Side-chain edits in a minibinder against the thioesterase THEM4

The binder covers a surface of the bacterial acyl-coenzyme A thioesterase THEM4 formed by loops near the start of the target chain and by helices and loops near its end. The starting design is a 65-residue minibinder with three helices. Every structure and outcome described here is computed, and none is measured.

Target sequence: MRKILNPYHDCSGDEYNCFGCSPNNGIGLHLHFFEDGEELYAEWQPDANYMGYPGILHGGIQATLLDEIGGWVVYIKCETVGVTQDMTVKYLNPLRMDKGKVSLRAKLIEQTEKNAIILATIFDGSGKLCSEATLNYFIYPQSIAVKRFYYPGIEAFYEAAEVLDDNEL

Starting binder sequence: MTTDELFRLSDAVIRAGIPGLLYVMVYYRIVGQLRGRRMEGAERERALRLVQQLKAARAEAKRQQ

Backbone model:
Amino acid sequence: MRKILNPYHDCSGDEYNCFGCSPNNGIGLHLHFFEDGEELYAEWQPDANYMGYPGILHGGIQATLLDEIGGWVVYIKCETVGVTQDMTVKYLNPLRMDKGKVSLRAKLIEQTEKNAIILATIFDGSGKLCSEATLNYFIYPQSIAVKRFYYPGIEAFYEAAEVLDDNEL
Amino acid sequence: MTTDELFRLSDAVIRAGIPGLLYVMVYYRIVGQLRGRRMEGAERERALRLVQQLKAARAEAKRQQ
């Protein structure tokens, strides 16, 4: 598996405070991602602050986890920015919070000029499939993603700015 | 985005001294063009200087946090 970096990690909360992935959001999920072939992968430790029914992770937080990994599939596999147009979540088994870290997987199923269709899944700490989503993202042409959303290019997700070697330039 | 637009935005980021989404975009796009060998001569020299100036601005902004 190859680690995916967050090129925005140093950005101030005024410009970047994503609930899913900003390391600086005090109540956020602080997700980190890896690339594993056609899939993205993440692990996440359940937090009691996000409980729904006793011992069960809130369904809305499960949807957020699924949507976040889906949006990162757009960053990495579509090399652009997208916004969630719609998603369908199926809650297959209760996600118990006392089984250790959950795992997430997502992959691009189809990409057209304007949309990306992504399948995402969550497994609990025992390896049980708990929920899945089909996500439909509206995606921007990369020129718009760069100018309007400051998409930095795919290389930014694999090379930290502070460790770039000047001899490689 | 044109190279002239990219350089102009980079100068603005350097003058503002505030790291943010625009800093991330201009830095990595200049680095990408340099790695792709798409710049030569005076343009390349300016791109190299901008990379150093952007790094310095980021480092200074982090010291003020």

Each candidate is made from, and compared with, the best design so far, called the reference. Edited residues always belong to the binder, and the residues they contact belong to the target.

(1) The candidate changes valine 24 to serine and tyrosine 28 to leucine, both in helix 2. Val24 packs against target Pro7, Tyr8 and Pro152, while Tyr28 lies against Pro152, Ala156 and Ala161 and hydrogen-bonds to the backbone of Glu159 and Ala161. With these edits, the predicted association seems to deteriorate sharply. No reliable bound arrangement emerges. Lost nonpolar packing and the missing tyrosine hydroxyl are both plausible causes.

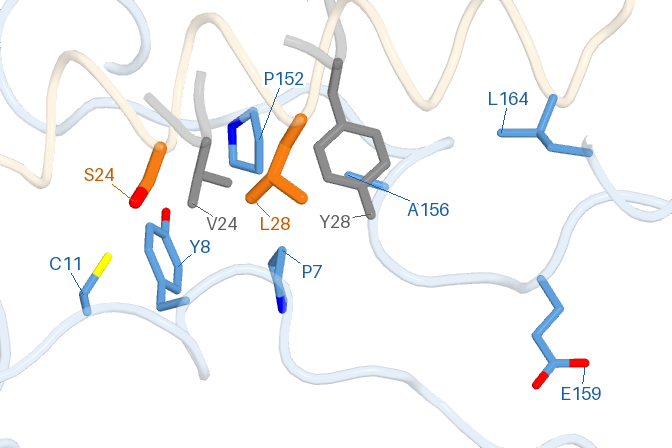
Tyrosine 28 to leucine and valine 24 to serine near target Pro7, Tyr8, Pro152 and Ala156, with old side chains gray, new ones orange and target residues blue. Dashes in these pictures mark polar contacts in a single prediction; a bond that most other predictions lack is treated as absent in the text.

(2) The same two residues, which share target Pro152 as a partner, are edited differently: valine 24 to aspartate and tyrosine 28 to phenylalanine. For this binder, the computed association is strongly disfavored relative to the reference. Its placement is uncertain. Phenylalanine keeps the ring but cannot make the hydroxyl's hydrogen bonds, and aspartate brings charge to a nonpolar patch, so either could be responsible.

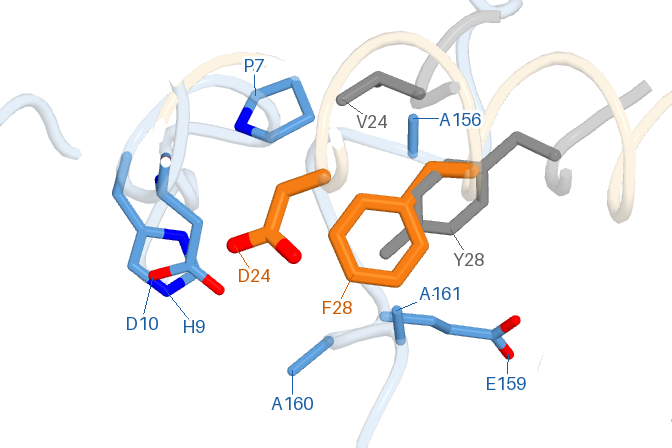
Tyrosine 28 to phenylalanine and valine 24 to aspartate, laid onto the reference pose near target Pro7, Asp10, Glu159 and Ala161.

(3) Valine 24 to alanine is paired with arginine 35 to leucine. The valine meets the target's proline and tyrosine rings, and Arg35, farther along helix 2, forms salt bridges with Glu159 and Glu168. Against the reference, this variant loses heavily on predicted affinity. The complex cannot be modelled with confidence. Alanine probably underfills the valine's space, and leucine cannot pair with acids.

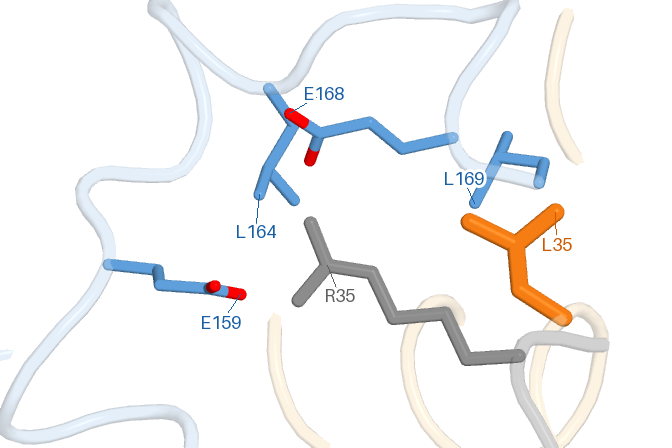
Arginine 35 to leucine, laid onto the reference pose beside target Glu159, Leu164, Glu168 and Leu169.

(4) The edits are valine 24 to tryptophan and valine 31 to isoleucine. Val24 sits against target Pro7, Tyr8 and Pro152, and Val31 against Leu164 and Leu169. Together they greatly weaken predicted binding, and no dependable pose is found. Tryptophan may be too bulky for its site, although the milder isoleucine edit is not tested alone.

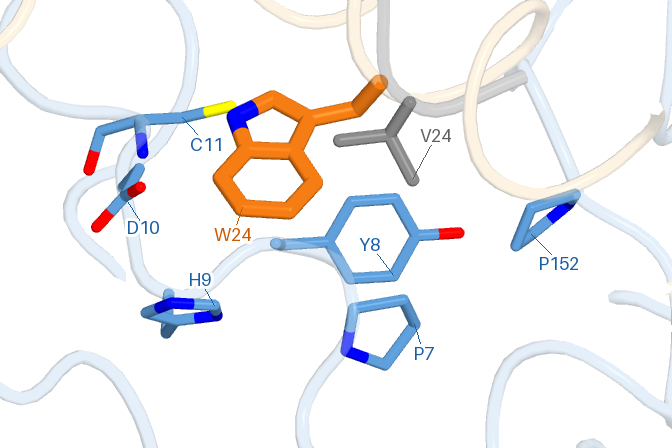
Valine 24 to tryptophan among target Pro7, Tyr8, Asp10 and Pro152.

(5) This candidate changes leucine 9 to arginine and leucine 21 to methionine. Leu9, in helix 1, has no lasting target contact, whereas Leu21, in helix 2, packs against Tyr8, Glu15 and Tyr150 and makes a backbone hydrogen bond with Glu15. On this prediction, the pair would make binding stronger. Arg9 reaches target Lys147, resting against it and hydrogen-bonding to its backbone. Met21 lies among Tyr8, Tyr16 and Tyr150, and binder Met25 gains contact with Pro152. Arginine's reach and methionine's flexible fit among aromatic rings may both help. Both edits enter the reference.

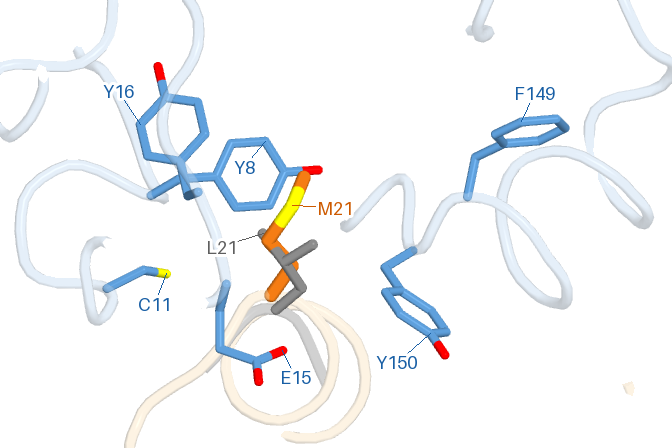
Leucine 21 to methionine beside target Tyr8, Glu15, Tyr16 and Tyr150.

(6) The single edit is leucine 22 to glutamate, at a helix 2 position that rests against target Tyr150. With it, the modelled association seems to improve. Glu22 keeps that contact, while binder Tyr28 loses one with Leu164, so the contacts do not explain the gain. Glutamate may simply suit a partly exposed position, its methylene groups meeting the ring and its charge facing water. The edit is carried forward.

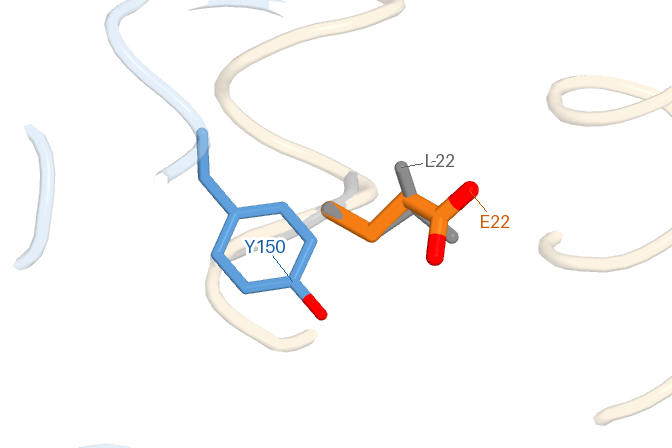
Leucine 22 to glutamate next to target Tyr150.

(7) The candidate changes arginine 9 to tyrosine, replacing the residue that hydrogen-bonds to the backbone of target Lys147. Its predicted association is disfavored relative to the reference. Tyr9 only grazes Lys147, binder Val24 loses contact with Pro152, and binder Lys55 loses its salt bridge to Asp166. The rigid ring probably cannot present a hydrogen-bond donor where the flexible arginine does.

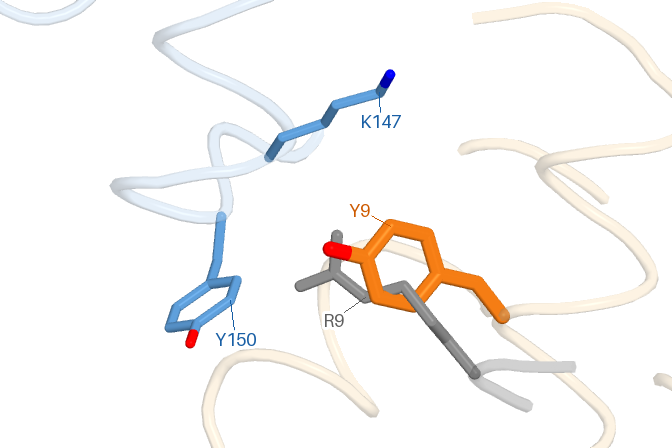
Arginine 9 to tyrosine near target Lys147 and Tyr150.

(8) Glutamate 5 to asparagine is combined with proline 19 to alanine. Glu5, in helix 1, forms a salt bridge with target Lys147, and Pro19, in a loop, brushes Cys11 and Ser12. Against the reference, the variant loses on computed affinity. Neither new residue holds a contact. Binder Met21 and Lys62 gain contacts, but Tyr27 leaves target Leu164, and Gln52 and Lys55 release Asp166. The missing charge pair or a looser loop could account for the loss.

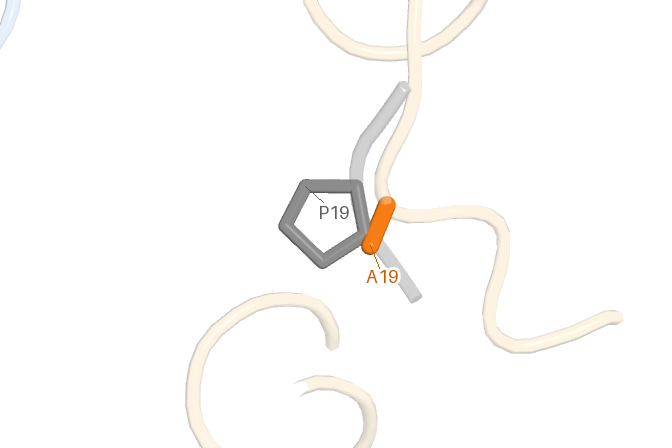
Proline 19 to alanine, with no target residue close enough to be drawn.

(9) The edit is methionine 25 to glutamine, in helix 2, where the methionine packs against target Val146 and Tyr150. It severely weakens predicted binding, leaving no trustworthy pose. The two side chains are similar in length, which suggests that the site needs nonpolar character: a buried amide would give up water without an obvious hydrogen-bond partner in return.

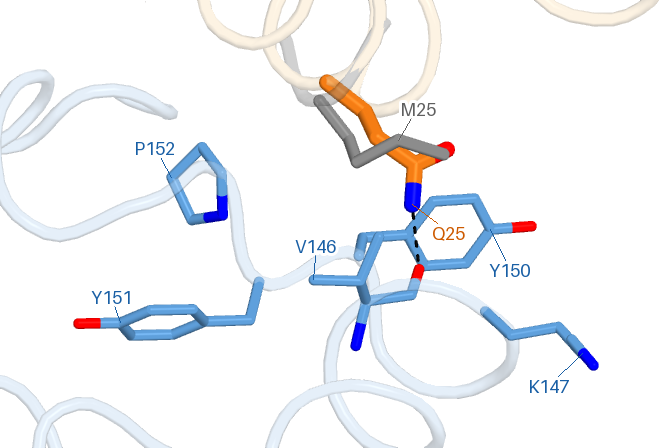
Methionine 25 to glutamine near target Val146, Tyr150 and Pro152.

(10) The candidate changes methionine 1 to glutamate at the binder's amino terminus, which leans on target Lys147. On this prediction, the edit would make binding weaker. Glu1 forms no salt bridge with the lysine and only skims Val146. Binder Glu5 loses its own bridge to Lys147, and Leu34 loses contact with Leu169. Methionine may help hold the start of helix 1 against the target.

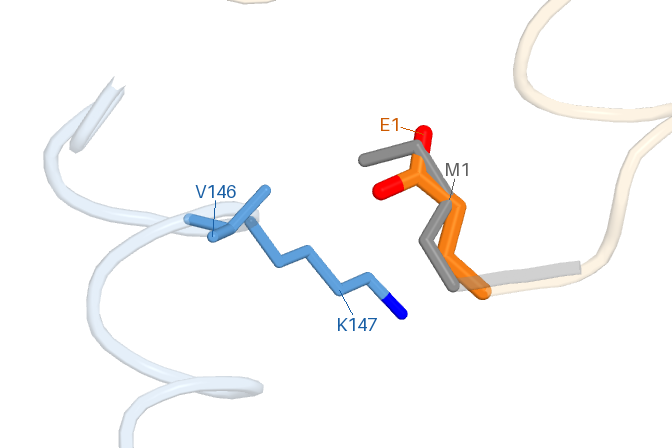
Methionine 1 to glutamate beside target Val146 and Lys147.

(11) The edits are methionine 1 to arginine and glutamate 22 to arginine, replacing residues that touch target Lys147 and Tyr150, respectively. With them, the predicted association seems to deteriorate. Arg22 keeps the Tyr150 packing and adds a hydrogen bond to it and a salt bridge to Glu15. Arg1, however, holds no contact, and the bridge from binder Glu5 to Lys147 again disappears. This fits a role for Met1, although Arg22 may share the blame despite its added contacts.

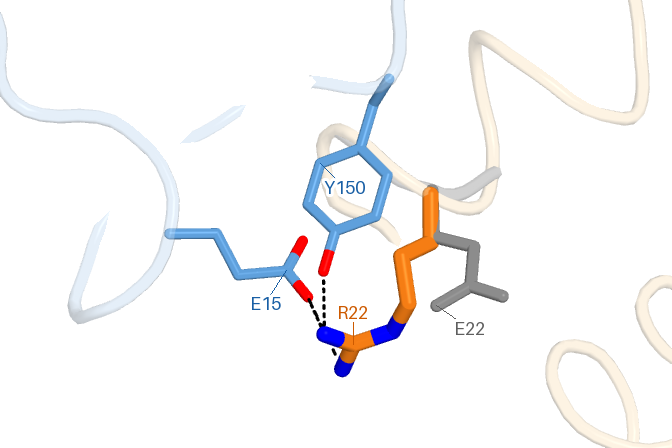
Glutamate 22 to arginine beside target Glu15 and Tyr150.

(12) Valine 24 to methionine is paired with leucine 34 to tryptophan, both in helix 2. Val24 contacts target Pro7, Tyr8 and Pro152, and Leu34 contacts Leu169. For this binder, the computed association is strongly disfavored relative to the reference. Met24 meets Asp10 instead, and Trp34 moves to Leu164. A few contacts appear elsewhere, but binder Tyr28 and Arg44 lose hydrogen bonds to the backbone of Glu159 and Leu169, respectively. The added bulk probably shifts the binder's seating.

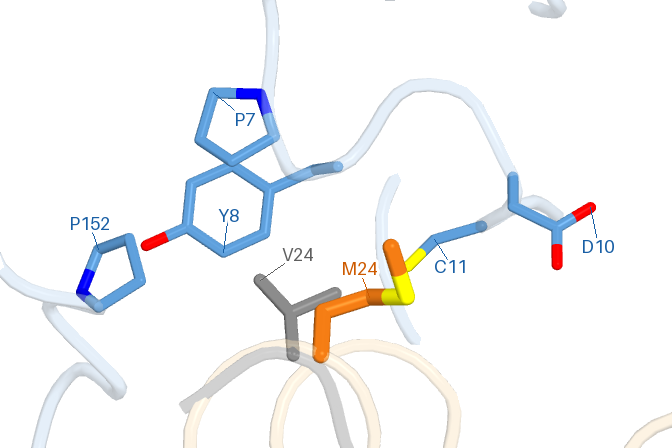
Valine 24 to methionine near target Pro7, Tyr8, Asp10 and Pro152.

(13) This candidate changes arginine 44 to proline and lysine 62 to glutamate, both in helix 3. Arg44 hydrogen-bonds to the backbone of target Leu169, and Lys62 lightly touches Asp10 and Glu162. Against the reference, the variant loses by a wide margin on predicted affinity. No convincing complex forms. Proline cannot donate the hydrogen bond and may distort the helix, while glutamate would face two like charges.

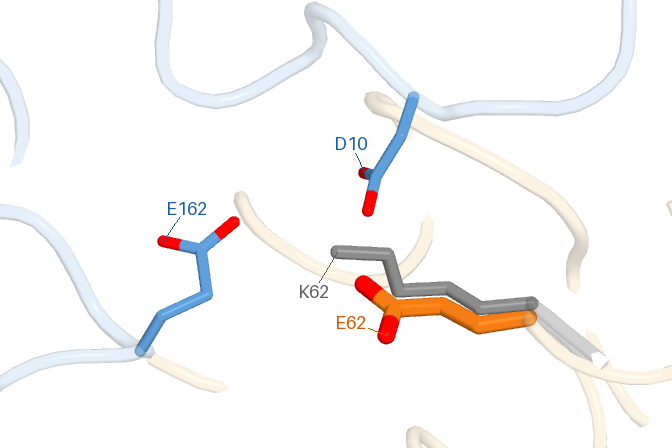
Lysine 62 to glutamate, laid onto the reference pose near target Asp10 and Glu162.

(14) The edits are glycine 20 to alanine and glutamate 22 to glutamine. Gly20, in the loop before helix 2, makes glancing contact with target Cys11 and Glu15, and Glu22 rests against Tyr150. The pair greatly weakens modelled binding. Ala20 only brushes Cys11, and Gln22 adds a hydrogen bond to Tyr150 while retaining its packing. Despite some packing gained elsewhere, binder Met1, Glu5 and Arg9 all lose interactions with Lys147. Alanine may reshape the loop and displace helix 1, but the lost charge could also matter.

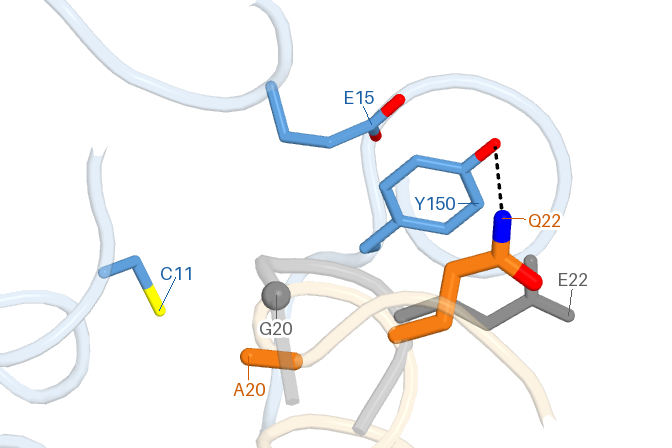
Glutamate 22 to glutamine and glycine 20 to alanine near target Cys11, Glu15 and Tyr150.

(15) The edit is methionine 21 to leucine, restoring the starting residue. Met21 packs against target Tyr8, Tyr16 and Tyr150 and here makes a backbone hydrogen bond with Glu15. On this prediction, the reversal would make binding weaker. Leu21 meets Tyr8, Cys11, Glu15 and Tyr150 but lacks the Tyr16 contact and the hydrogen bond. This isolates a benefit of methionine, whose unbranched chain probably fits the tyrosine cluster better.

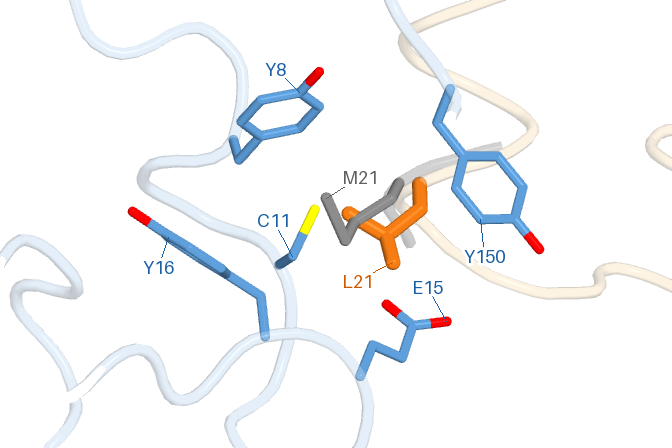
Methionine 21 to leucine among target Tyr8, Cys11, Glu15, Tyr16 and Tyr150.

(16) Tyrosine 23 to tryptophan is combined with arginine 29 to glutamine, both in helix 2. Tyr23 has no persistent target contact, and Arg29 lies against Val146. With these edits, the predicted association seems to improve. Trp23 reaches target Ala161, Gln29 keeps Val146 and hydrogen-bonds to the backbone of Pro152, and binder Val51 gains contact with Leu169. The larger ring and the well-placed amide may each contribute. Both edits join the reference.

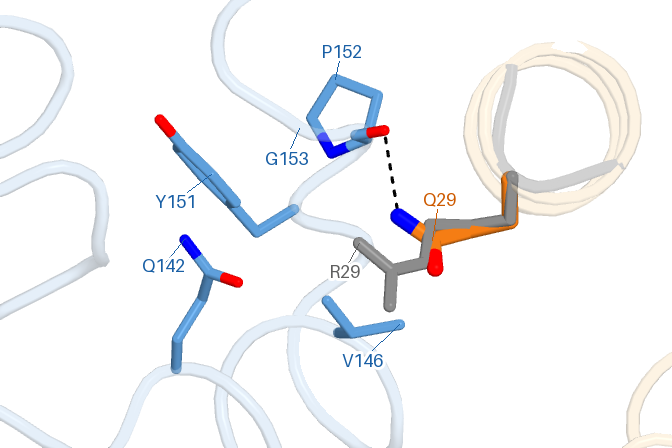
Arginine 29 to glutamine near target Val146, Tyr151 and Pro152.

(17) The candidate changes valine 31 to tyrosine and leucine 34 to threonine. Val31 now only grazes target Leu164 and Leu169, while Leu34 packs against Leu169. For this binder, the computed association is strongly disfavored relative to the reference. Tyr31 engages both leucines, but Thr34 scarcely reaches Leu169, and binder Val51 loses it. Threonine may be too short and polar, or the tyrosine may crowd the target's terminal residue.

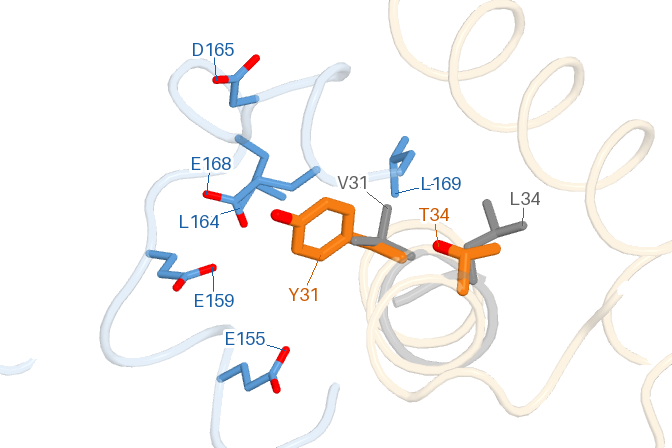
Valine 31 to tyrosine and leucine 34 to threonine near target Leu164, Glu168 and Leu169.

The best design overall is candidate 16, which carries Arg9, Met21, Glu22, Trp23 and Gln29. It is predicted to bind far better than the starting design, with a confidently modelled interface.

Final binder sequence: MTTDELFRRSDAVIRAGIPGMEWVMVYYQIVGQLRGRRMEGAERERALRLVQQLKAARAEAKRQQ

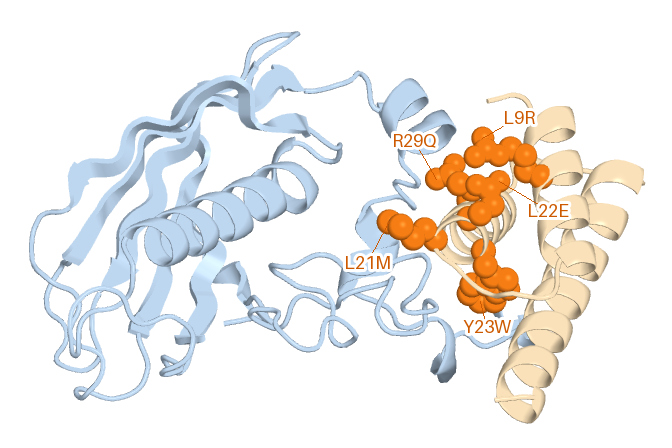
The final complex, with the target pale blue, the binder pale orange and the side chains that differ from the start as orange spheres.

The predictions favor a closely fitted, largely nonpolar face on binder helix 2. Flexible, nonpolar methionines suit position 21, among target Tyr8, Tyr16 and Tyr150, and position 25, against Val146 and Tyr150. Compact Val24 meets Pro7, Tyr8 and Pro152, and Tyr28 supplies both packing and hydrogen bonds to the target backbone. Every replacement at positions 24 and 28 fares much worse, though always alongside a second edit. Glutamate is preferred to leucine at position 22, and Trp23 and Gln29 are favored as a pair.

Around this core, the predictions favor keeping binder Met1, Glu5 and Arg9 near target Lys147, and Leu34 and Arg44 at Leu169. Basic binder side chains complement the target's acids: Arg35 at Glu159 and Glu168, Lys55 at Asp166, Arg58 at Asp10 and Glu162, and Lys62 at Asp10.

The predictions argue against a polar residue at binder position 25, a charge at position 1, tyrosine at 9 and leucine at 21. On the less direct evidence of paired edits, they also discourage resizing positions 24, 31 and 34, altering Pro19 or Gly20, placing proline in helix 3, and removing positive charges that face the target's acids.